Designing a nanobody against an antibiotic biosynthesis monooxygenase family protein

The target is an antibiotic biosynthesis monooxygenase family protein from Pseudonocardiaceae, possibly a single domain of it: MIVLVNKMTVLGSAETYERLYERAGRYMEEQPGLIRYQLARSQKQPDVYFNVAEWETAEAFEQAARGERFAELLADLTGLVESDQDVYQVVFEGAPTSGE

The starting nanobody, numbered sequentially along its chain, is: QVQLQQSGGGLVQAGGSLRLSCAASGRTSSILTTGWFRQAPGKEREFVGGIEWLFGTTTYADSVRGRFTISRDDAKATVYLQMNSLKPEDTAVYYCATSNLYGVREDPSDYDIWGQGTQVTVSS

A model of the two together, with the target as the first chain:
Amino acid sequence: MIVLVNKMTVLGSAETYERLYERAGRYMEEQPGLIRYQLARSQKQPDVYFNVAEWETAEAFEQAARGERFAELLADLTGLVESDQDVYQVVFEGAPTSGE
Amino acid sequence: QVQLQQSGGGLVQAGGSLRLSCAASGRTSSILTTGWFRQAPGKEREFVGGIEWLFGTTTYADSVRGRFTISRDDAKATVYLQMNSLKPEDTAVYYCATSNLYGVREDPSDYDIWGQGTQVTVSS
């Protein structure tokens, strides 16, 4: 499992960005190997977002991201955001121990 | 904005080696792919090889596979092209280019920012 983290700074309308992200998210939901994803907005810096996505493998993400459909979706974002993206391996994880 | 600065070319005898550098500056965190291309006189620019930055995956044109190696230094935002066993037909101007598209692309039109070019001349 890999974790893809993308910090995005929106240069224009946040509403426009969220609509475009939703379309990209719907595409990724159909792709093999996506486990889950979240788009989070900073409360202190309302033009800053973090996208956190969990994929089964790097190859699964690469295959989904190479598609021409995804390239078209990214073209709509050109000039709307600045992106700082990295890929992470899970070191450890936890869940609440309360309840059964 | 990203700017690319190339270095490392020159004249070398057949069988020799050269290492080219492509140093990125500016907003380098947006770079997802670096490609190397070459253009011989009277020919179109052709793909040599490339590296995608998230996973470090490399791809090479058949004509250079096994002779050329691409590597990167993330701390310096620099990509290298190590060229070994050089042949006269490797003589060209070499260009690096970057893209914010995922995966190594062989089409020059998929690359947004280009380096200035570096002459490599291989003599027999």
């Amino acid at each position: 499992m890999i974790v893809l983290v993308n910090k995005m700074t929106v240069l224009g309308s946040a509403e426009t960005y969220e609509r475009l992200y939703e379309r990209a998210g719907r595409y990724m939901e159909e792709q093999p190997g996506l486990i889950r994803y979240q788009l989070a907005r900073s409360q202190k810096q309302p033009d800053v977002y973090f996208n956190v996505a969990e994929w089964e493998t790097a190859e699964a993400f690469e295959q989904a991201a190479r598609g021409e459909r995804f390239a078209e979706l990214l073209a709509d974002l050109t000039g709307l955001v600045e992106s700082d993206q990295d890929v992470y391996q899970v070191v450890f994880e936890g869940a609440p121990t309360s309840g059964e | 904005q990203v700017q690319l600065q190339q270095s490392g070319g020159g004249l070398v005898q057949a069988g020799g080696s050269l290492r080219l550098s492509c140093a990125a500056s500016g907003r380098t965190s947006s770079i997802l792919t670096t490609g190397w291309f070459r253009q011989a006189p009277g020919k179109e620019r052709e793909f040599v090889g490339g590296i995608e930055w998230l996973f470090g995956t490399t791809t090479y044109a058949d004509s250079v596979r096994g002779r050329f190696t691409i590597s990167r230094d993330d701390a310096k935002a620099t990509v290298y092209l190590q060229m070994n066993s050089l042949k006269p037909e490797d003589t060209a101007v070499y260009y690096c280019a970057t893209s914010n598209l995922y995966g190594v692309r062989e089409d020059p039109s998929d690359y947004d920012i280009w380096g200035q070019g570096t002459q490599v001349t291989v003599s027999s």

Every structure and binding outcome here is a computer prediction, and none comes from an assay.

The first candidate mutates the binder's tyrosine 102 to valine, in CDR3. The predicted verdict is reduced binding. Tyr102 lies against the target's Phe61, Ala65, Phe70 and Leu74 and hydrogen bonds to Gln85, whereas the valine version cannot be placed on the target with confidence. Tyrosine offers a broad ring for that greasy helical surface and a hydroxyl for a polar neighbor, and valine is probably too short to replace either. The starting design remains the incumbent, the best design so far.

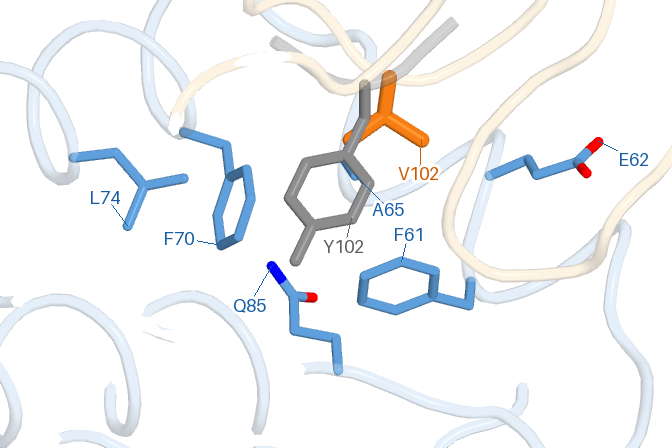
Tyrosine 102 to valine near the target's Phe61, Phe70, Leu74 and Gln85, with the old side chain in gray, the new one in orange and target residues in blue. Here and below, any dashes link polar atoms that lie close in one sampled model; a bond that most other predictions lack is treated as absent in the text.

Next comes serine 30 to asparagine, in CDR1. With this mutation, the predicted affinity for the target rises. Ser30 only grazes the target's Ser83, while Asn30 hydrogen bonds to that residue's backbone. Ser83 belongs to a strand, and the longer amide side chain seems to reach a backbone group that serine cannot. This candidate becomes the incumbent.

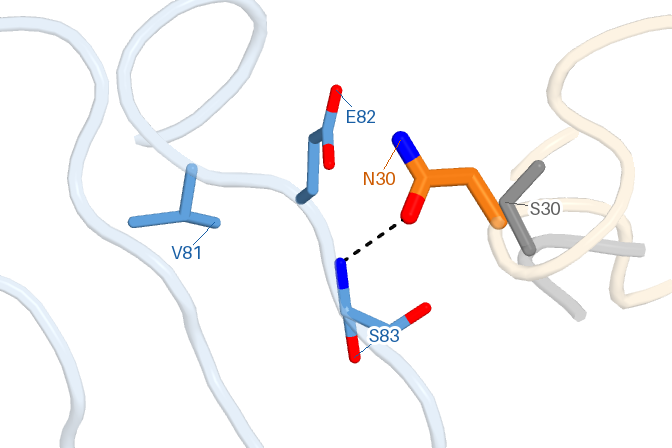
Serine 30 to asparagine, beside the target's Val81, Glu82 and Ser83.

Arginine 27 to glutamate and leucine 32 to alanine, both in CDR1, are together likely a setback. Arg27 rests against the target's Glu82 and forms a salt bridge with it, and Leu32 brushes Gln85. Neither replacement keeps a lasting contact. Reversing a charge beside an acidic residue is the natural suspect, although the smaller side chain at 32 may contribute. Both mutations are dropped.

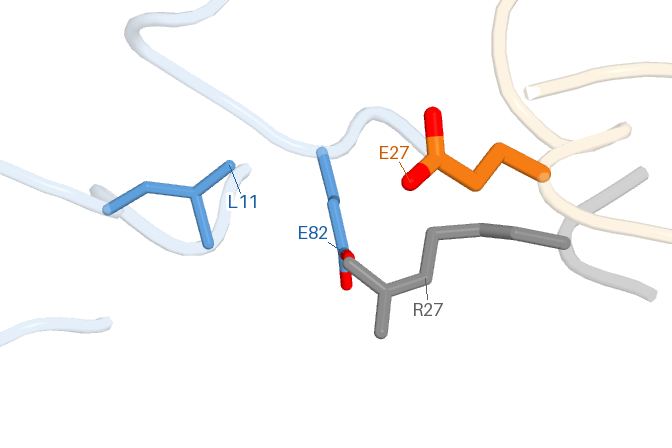
Arginine 27 to glutamate, shown with the target's Leu11 and Glu82.

Another pair combines leucine 32 to arginine with phenylalanine 55 to methionine, in CDR2. The computed verdict is improved binding. Arg32 lightly touches the target's Leu74 and Ser83 as well as Gln85. Met55 keeps phenylalanine's contacts with Ala58, Glu62 and Val87 but gives up Ile2 and Phe61. Elsewhere, the binder's Asn30 adds a hydrogen bond to the backbone of Val81, and Arg27 stops resting against Glu82. Flexible methionine may let the loops settle differently, but the contacts do not clearly explain the gain or assign it to either mutation. Both enter the incumbent.

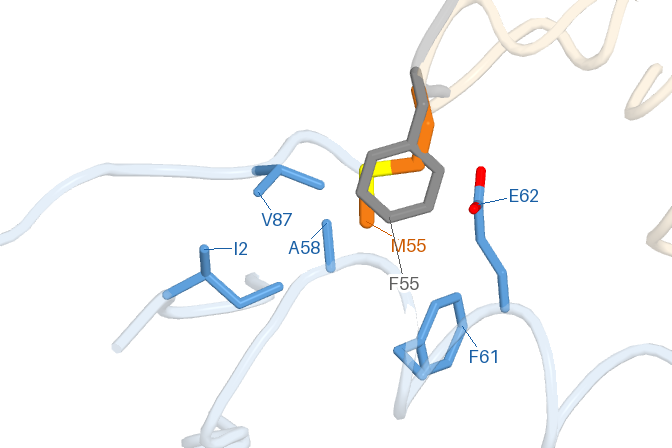
Phenylalanine 55 to methionine, among the target's Ile2, Ala58, Phe61, Glu62 and Val87.

With serine 29 to proline, in CDR1, the modelled affinity stays about where it was. In the incumbent, Ser29 makes only glancing contact with the target's Glu82 and Ser83, and Pro29 sits more firmly against Glu82. The loop apparently tolerates a rigid ring here without profiting from it, so serine stays.

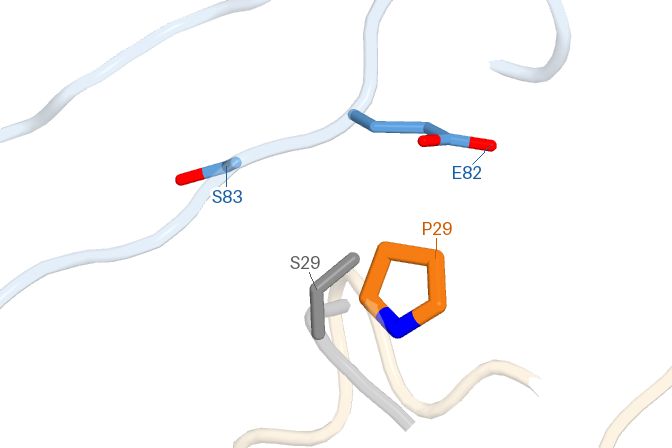
Serine 29 to proline, next to the target's Glu82 and Ser83.

Threonine 57 to serine in CDR2, paired with glycine 103 to valine in CDR3, is likely a step backward. Ser57 preserves threonine's hydrogen bond to the target's Glu62, and Val103 leans on Arg66, which glycine only skims. However, the binder's Leu54 loses contact with Phe61. Either the missing methyl group at 57 or the added bulk at 103 could shift CDR2, and this candidate cannot separate them. The incumbent holds.

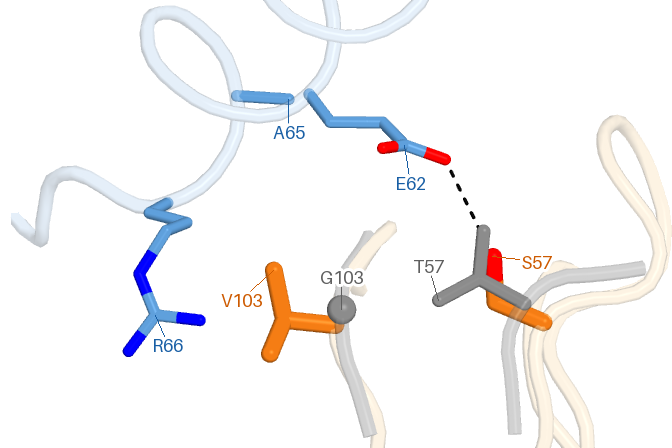
Glycine 103 to valine and threonine 57 to serine, with the target's Glu62, Ala65 and Arg66.

For glycine 103 to leucine alone, the predicted verdict is sharply reduced binding. Glycine's slight contact with the target's Arg66 gives way to a complex with no reliable arrangement. A plausible reading is that leucine is too long for the space between the loop and the target's helix, at least with these neighbors. It is discarded.

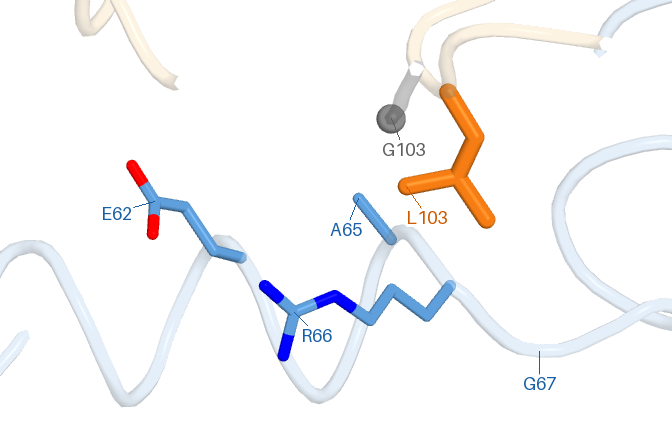
Glycine 103 to leucine, facing the target's Glu62, Ala65, Arg66 and Gly67.

With serine 29 to lysine, the computed affinity hardly moves. Lys29 reaches past serine's faint contacts to lie along the target's Asp84 and form a salt bridge. The charges match, but an exposed ion pair may gain little once it has displaced water and restrained a flexible side chain. The incumbent keeps its serine.

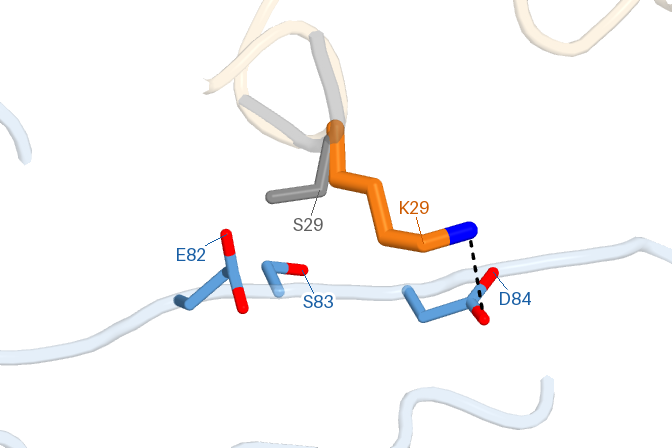
Serine 29 to lysine, alongside the target's Glu82, Ser83 and Asp84.

Glycine 103 to aspartate is likely a setback. Asp103 presses against the target's Arg66 without forming a salt bridge, and the binder's Arg105 loses its hydrogen bond to the Arg66 backbone. An acid might seem a natural partner for arginine, but the target's Glu62 is also nearby, and the new side chain may disturb the loop. Glycine stays.

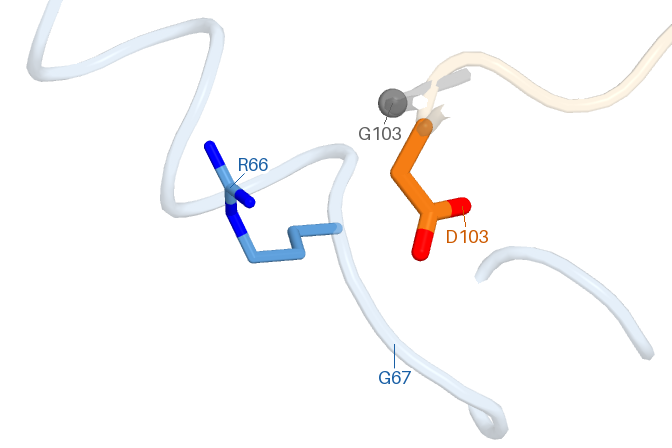
Glycine 103 to aspartate, near the target's Arg66 and Gly67.

The next candidate joins serine 29 to aspartate with arginine 32 to leucine. The modelled verdict is greatly reduced binding. Both original residues touch the target only lightly, yet without them no dependable binding position emerges. The pair adds a negative charge and removes a positive one near the target's Glu82 and Asp84, which suggests repulsion. Leucine at 32 was compatible with earlier designs, so it is unlikely to be the whole story. Neither mutation is kept.

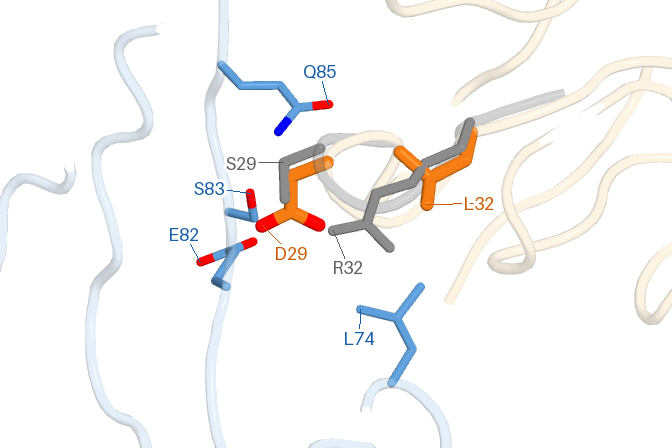
Serine 29 to aspartate and arginine 32 to leucine, laid onto the earlier design's pose, with the target's Leu74, Glu82, Ser83 and Gln85.

With methionine 55 to phenylalanine, threonine 57 to serine and arginine 105 to glycine, the predicted affinity falls. Phe55 regains the target's Ile2 and Phe61, and Ser57 still hydrogen bonds to Glu62. Gly105, though, loses arginine's hydrogen bond to the Arg66 backbone and its salt bridge with Glu68. The binder's Asn30 also lets go of Val81, and Leu54 of Phe61. The lost polar contacts may outweigh the extra ones made by the ring, but no single mutation can be blamed. The incumbent is unchanged.

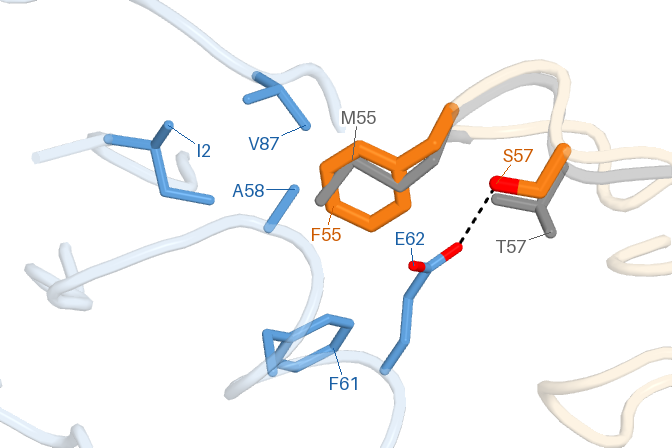
Methionine 55 to phenylalanine and threonine 57 to serine, with the target's Ile2, Ala58, Phe61, Glu62 and Val87.

Serine 29 to phenylalanine with arginine 32 to glycine is likely a major setback. Their light contacts along the target's strand are replaced by a complex too uncertain to interpret. A bulky ring may suit that acidic surface poorly, and glycine may loosen CDR1 while removing a positive charge. The contacts cannot decide between these ideas, and both mutations are set aside.

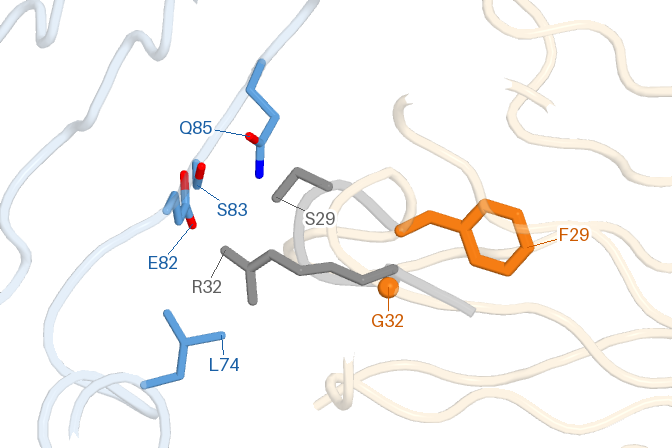
Serine 29 to phenylalanine and arginine 32 to glycine, with the target's Leu74, Glu82, Ser83 and Gln85.

The computed verdict on asparagine 100 to threonine, in CDR3, is essentially unchanged binding. Asn100 brushes the target's Leu74 and Thr78, and Thr100 brushes only Leu74. One small polar residue seems to do about as little as the other here, so asparagine stays.

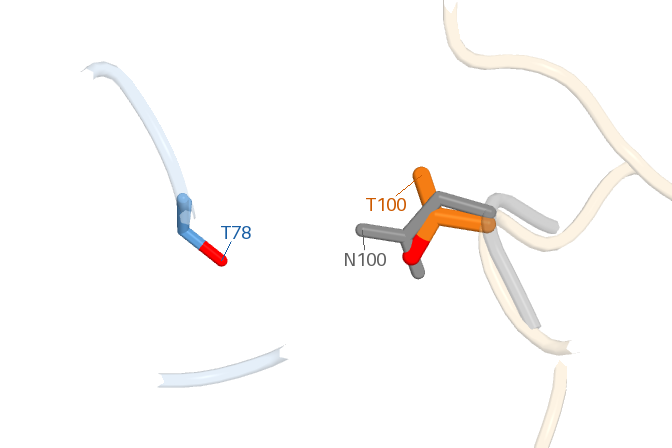
Asparagine 100 to threonine, near the target's Thr78.

With serine 29 to lysine and asparagine 100 to isoleucine together, the expected affinity rises. Lys29 lies against the target's Glu82 and Asp84 and again forms a salt bridge with Asp84. Ile100 turns a marginal touch into close hydrophobic contact with Leu74. Because lysine alone made little difference to this same incumbent, the gain probably depends on isoleucine, by itself or in concert with lysine. Both are carried forward.

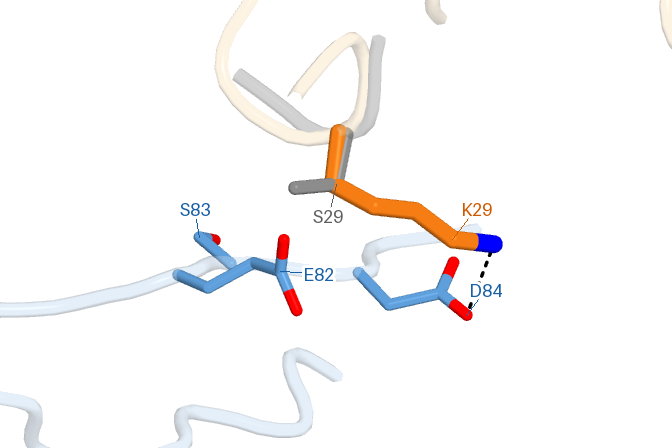
Serine 29 to lysine, shown against the target's Glu82, Ser83 and Asp84.

Glutamate 52 to alanine and tryptophan 53 to leucine in CDR2, combined with glycine 103 to valine, are likely an improvement. Glu52 holds a negative charge close to the target's Glu62, and alanine removes it while keeping a faint contact. Neither residue at 53 touches the target consistently. Val103 now nestles against Glu62, Ala65 and Arg66. The binder's Met55 gains Ile2, while Leu54 loses Phe61 and Val87. Relief of charge repulsion is a plausible benefit, and since valine appeared earlier in a less favorable pair, its value may depend on its neighbors. No mutation is isolated, and all three join the incumbent.

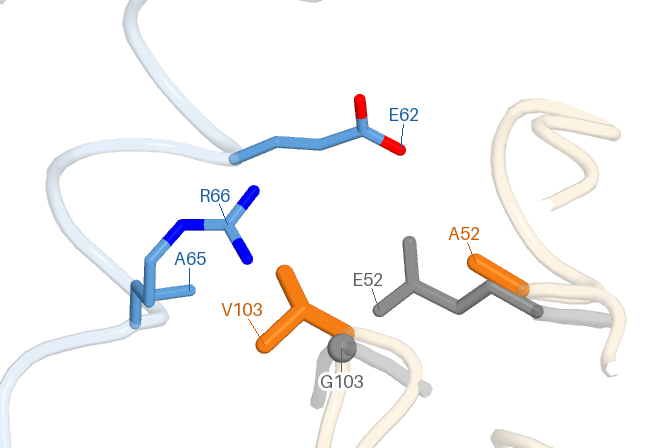
Glycine 103 to valine and glutamate 52 to alanine, beside the target's Glu62, Ala65 and Arg66.

For arginine 27 to serine, leucine 54 to phenylalanine and valine 103 to alanine, the predicted verdict is much weaker binding. Ser27 gives up the salt bridge with the target's Glu82, and Ala103 retains only Arg66. Phe54 keeps Leu4 but leaves Gln85 and Asp86 for Ala58, Phe61, Glu62 and Val87, the surface used by the binder's Met55. Met55 in turn loses Ile2 and Phe61 and picks up Glu59, while Asn30 loses its bond to Val81. The ring seems to crowd its neighbor, though all three mutations could contribute. The incumbent stands.

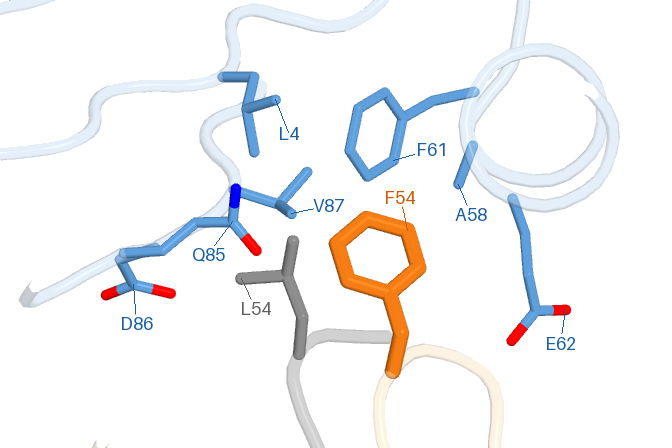
Leucine 54 to phenylalanine, among the target's Leu4, Ala58, Phe61, Glu62, Gln85, Asp86 and Val87.

The best design overall therefore carries Lys29, Asn30, Arg32, Ala52, Leu53, Met55, Ile100 and Val103. It is predicted to bind far better than the start, with a confidently modelled interface. Its sequence is: QVQLQQSGGGLVQAGGSLRLSCAASGRTKNIRTTGWFRQAPGKEREFVGGIALLMGTTTYADSVRGRFTISRDDAKATVYLQMNSLKPEDTAVYYCATSILYVVREDPSDYDIWGQGTQVTVSS

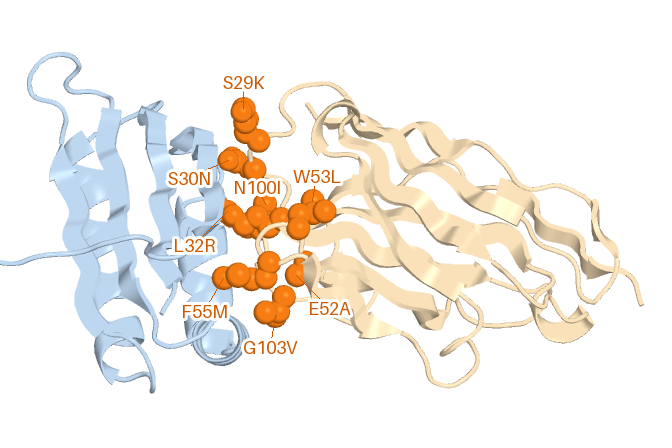
The whole final complex, with the target in pale blue, the binder in pale orange and the side chains that differ from the start as orange spheres.

The predictions favor a binder that covers the target's hydrophobic surface with well-sized side chains. In CDR3, Tyr102 spans the target's Phe61, Phe70 and Leu74 and hydrogen bonds to Gln85, flanked by Ile100 on Leu74 and Leu101 on Ala71. In CDR2, Leu54 covers the target's Leu4, Gln85 and Asp86, and flexible Met55 fills the patch around Ile2, Phe61 and Val87. Position 103 accommodates a compact valine when accompanied by Ala52 and Leu53.

Around that core, the models favor polar partners: the binder's Arg27 and Lys29 for the target's Glu82 and Asp84, Asn30 for the backbone of Val81 and Ser83, Thr57 for Glu62, and Arg105 for the backbone of Arg66. They argue against shrinking Tyr102 to valine or putting leucine or aspartate at 103. Less directly, since the evidence comes from combined mutations, they discourage acids facing the target's Glu62 or Glu82, bulky rings at the binder's positions 29 and 54, and removing its arginines at 27, 32 and 105.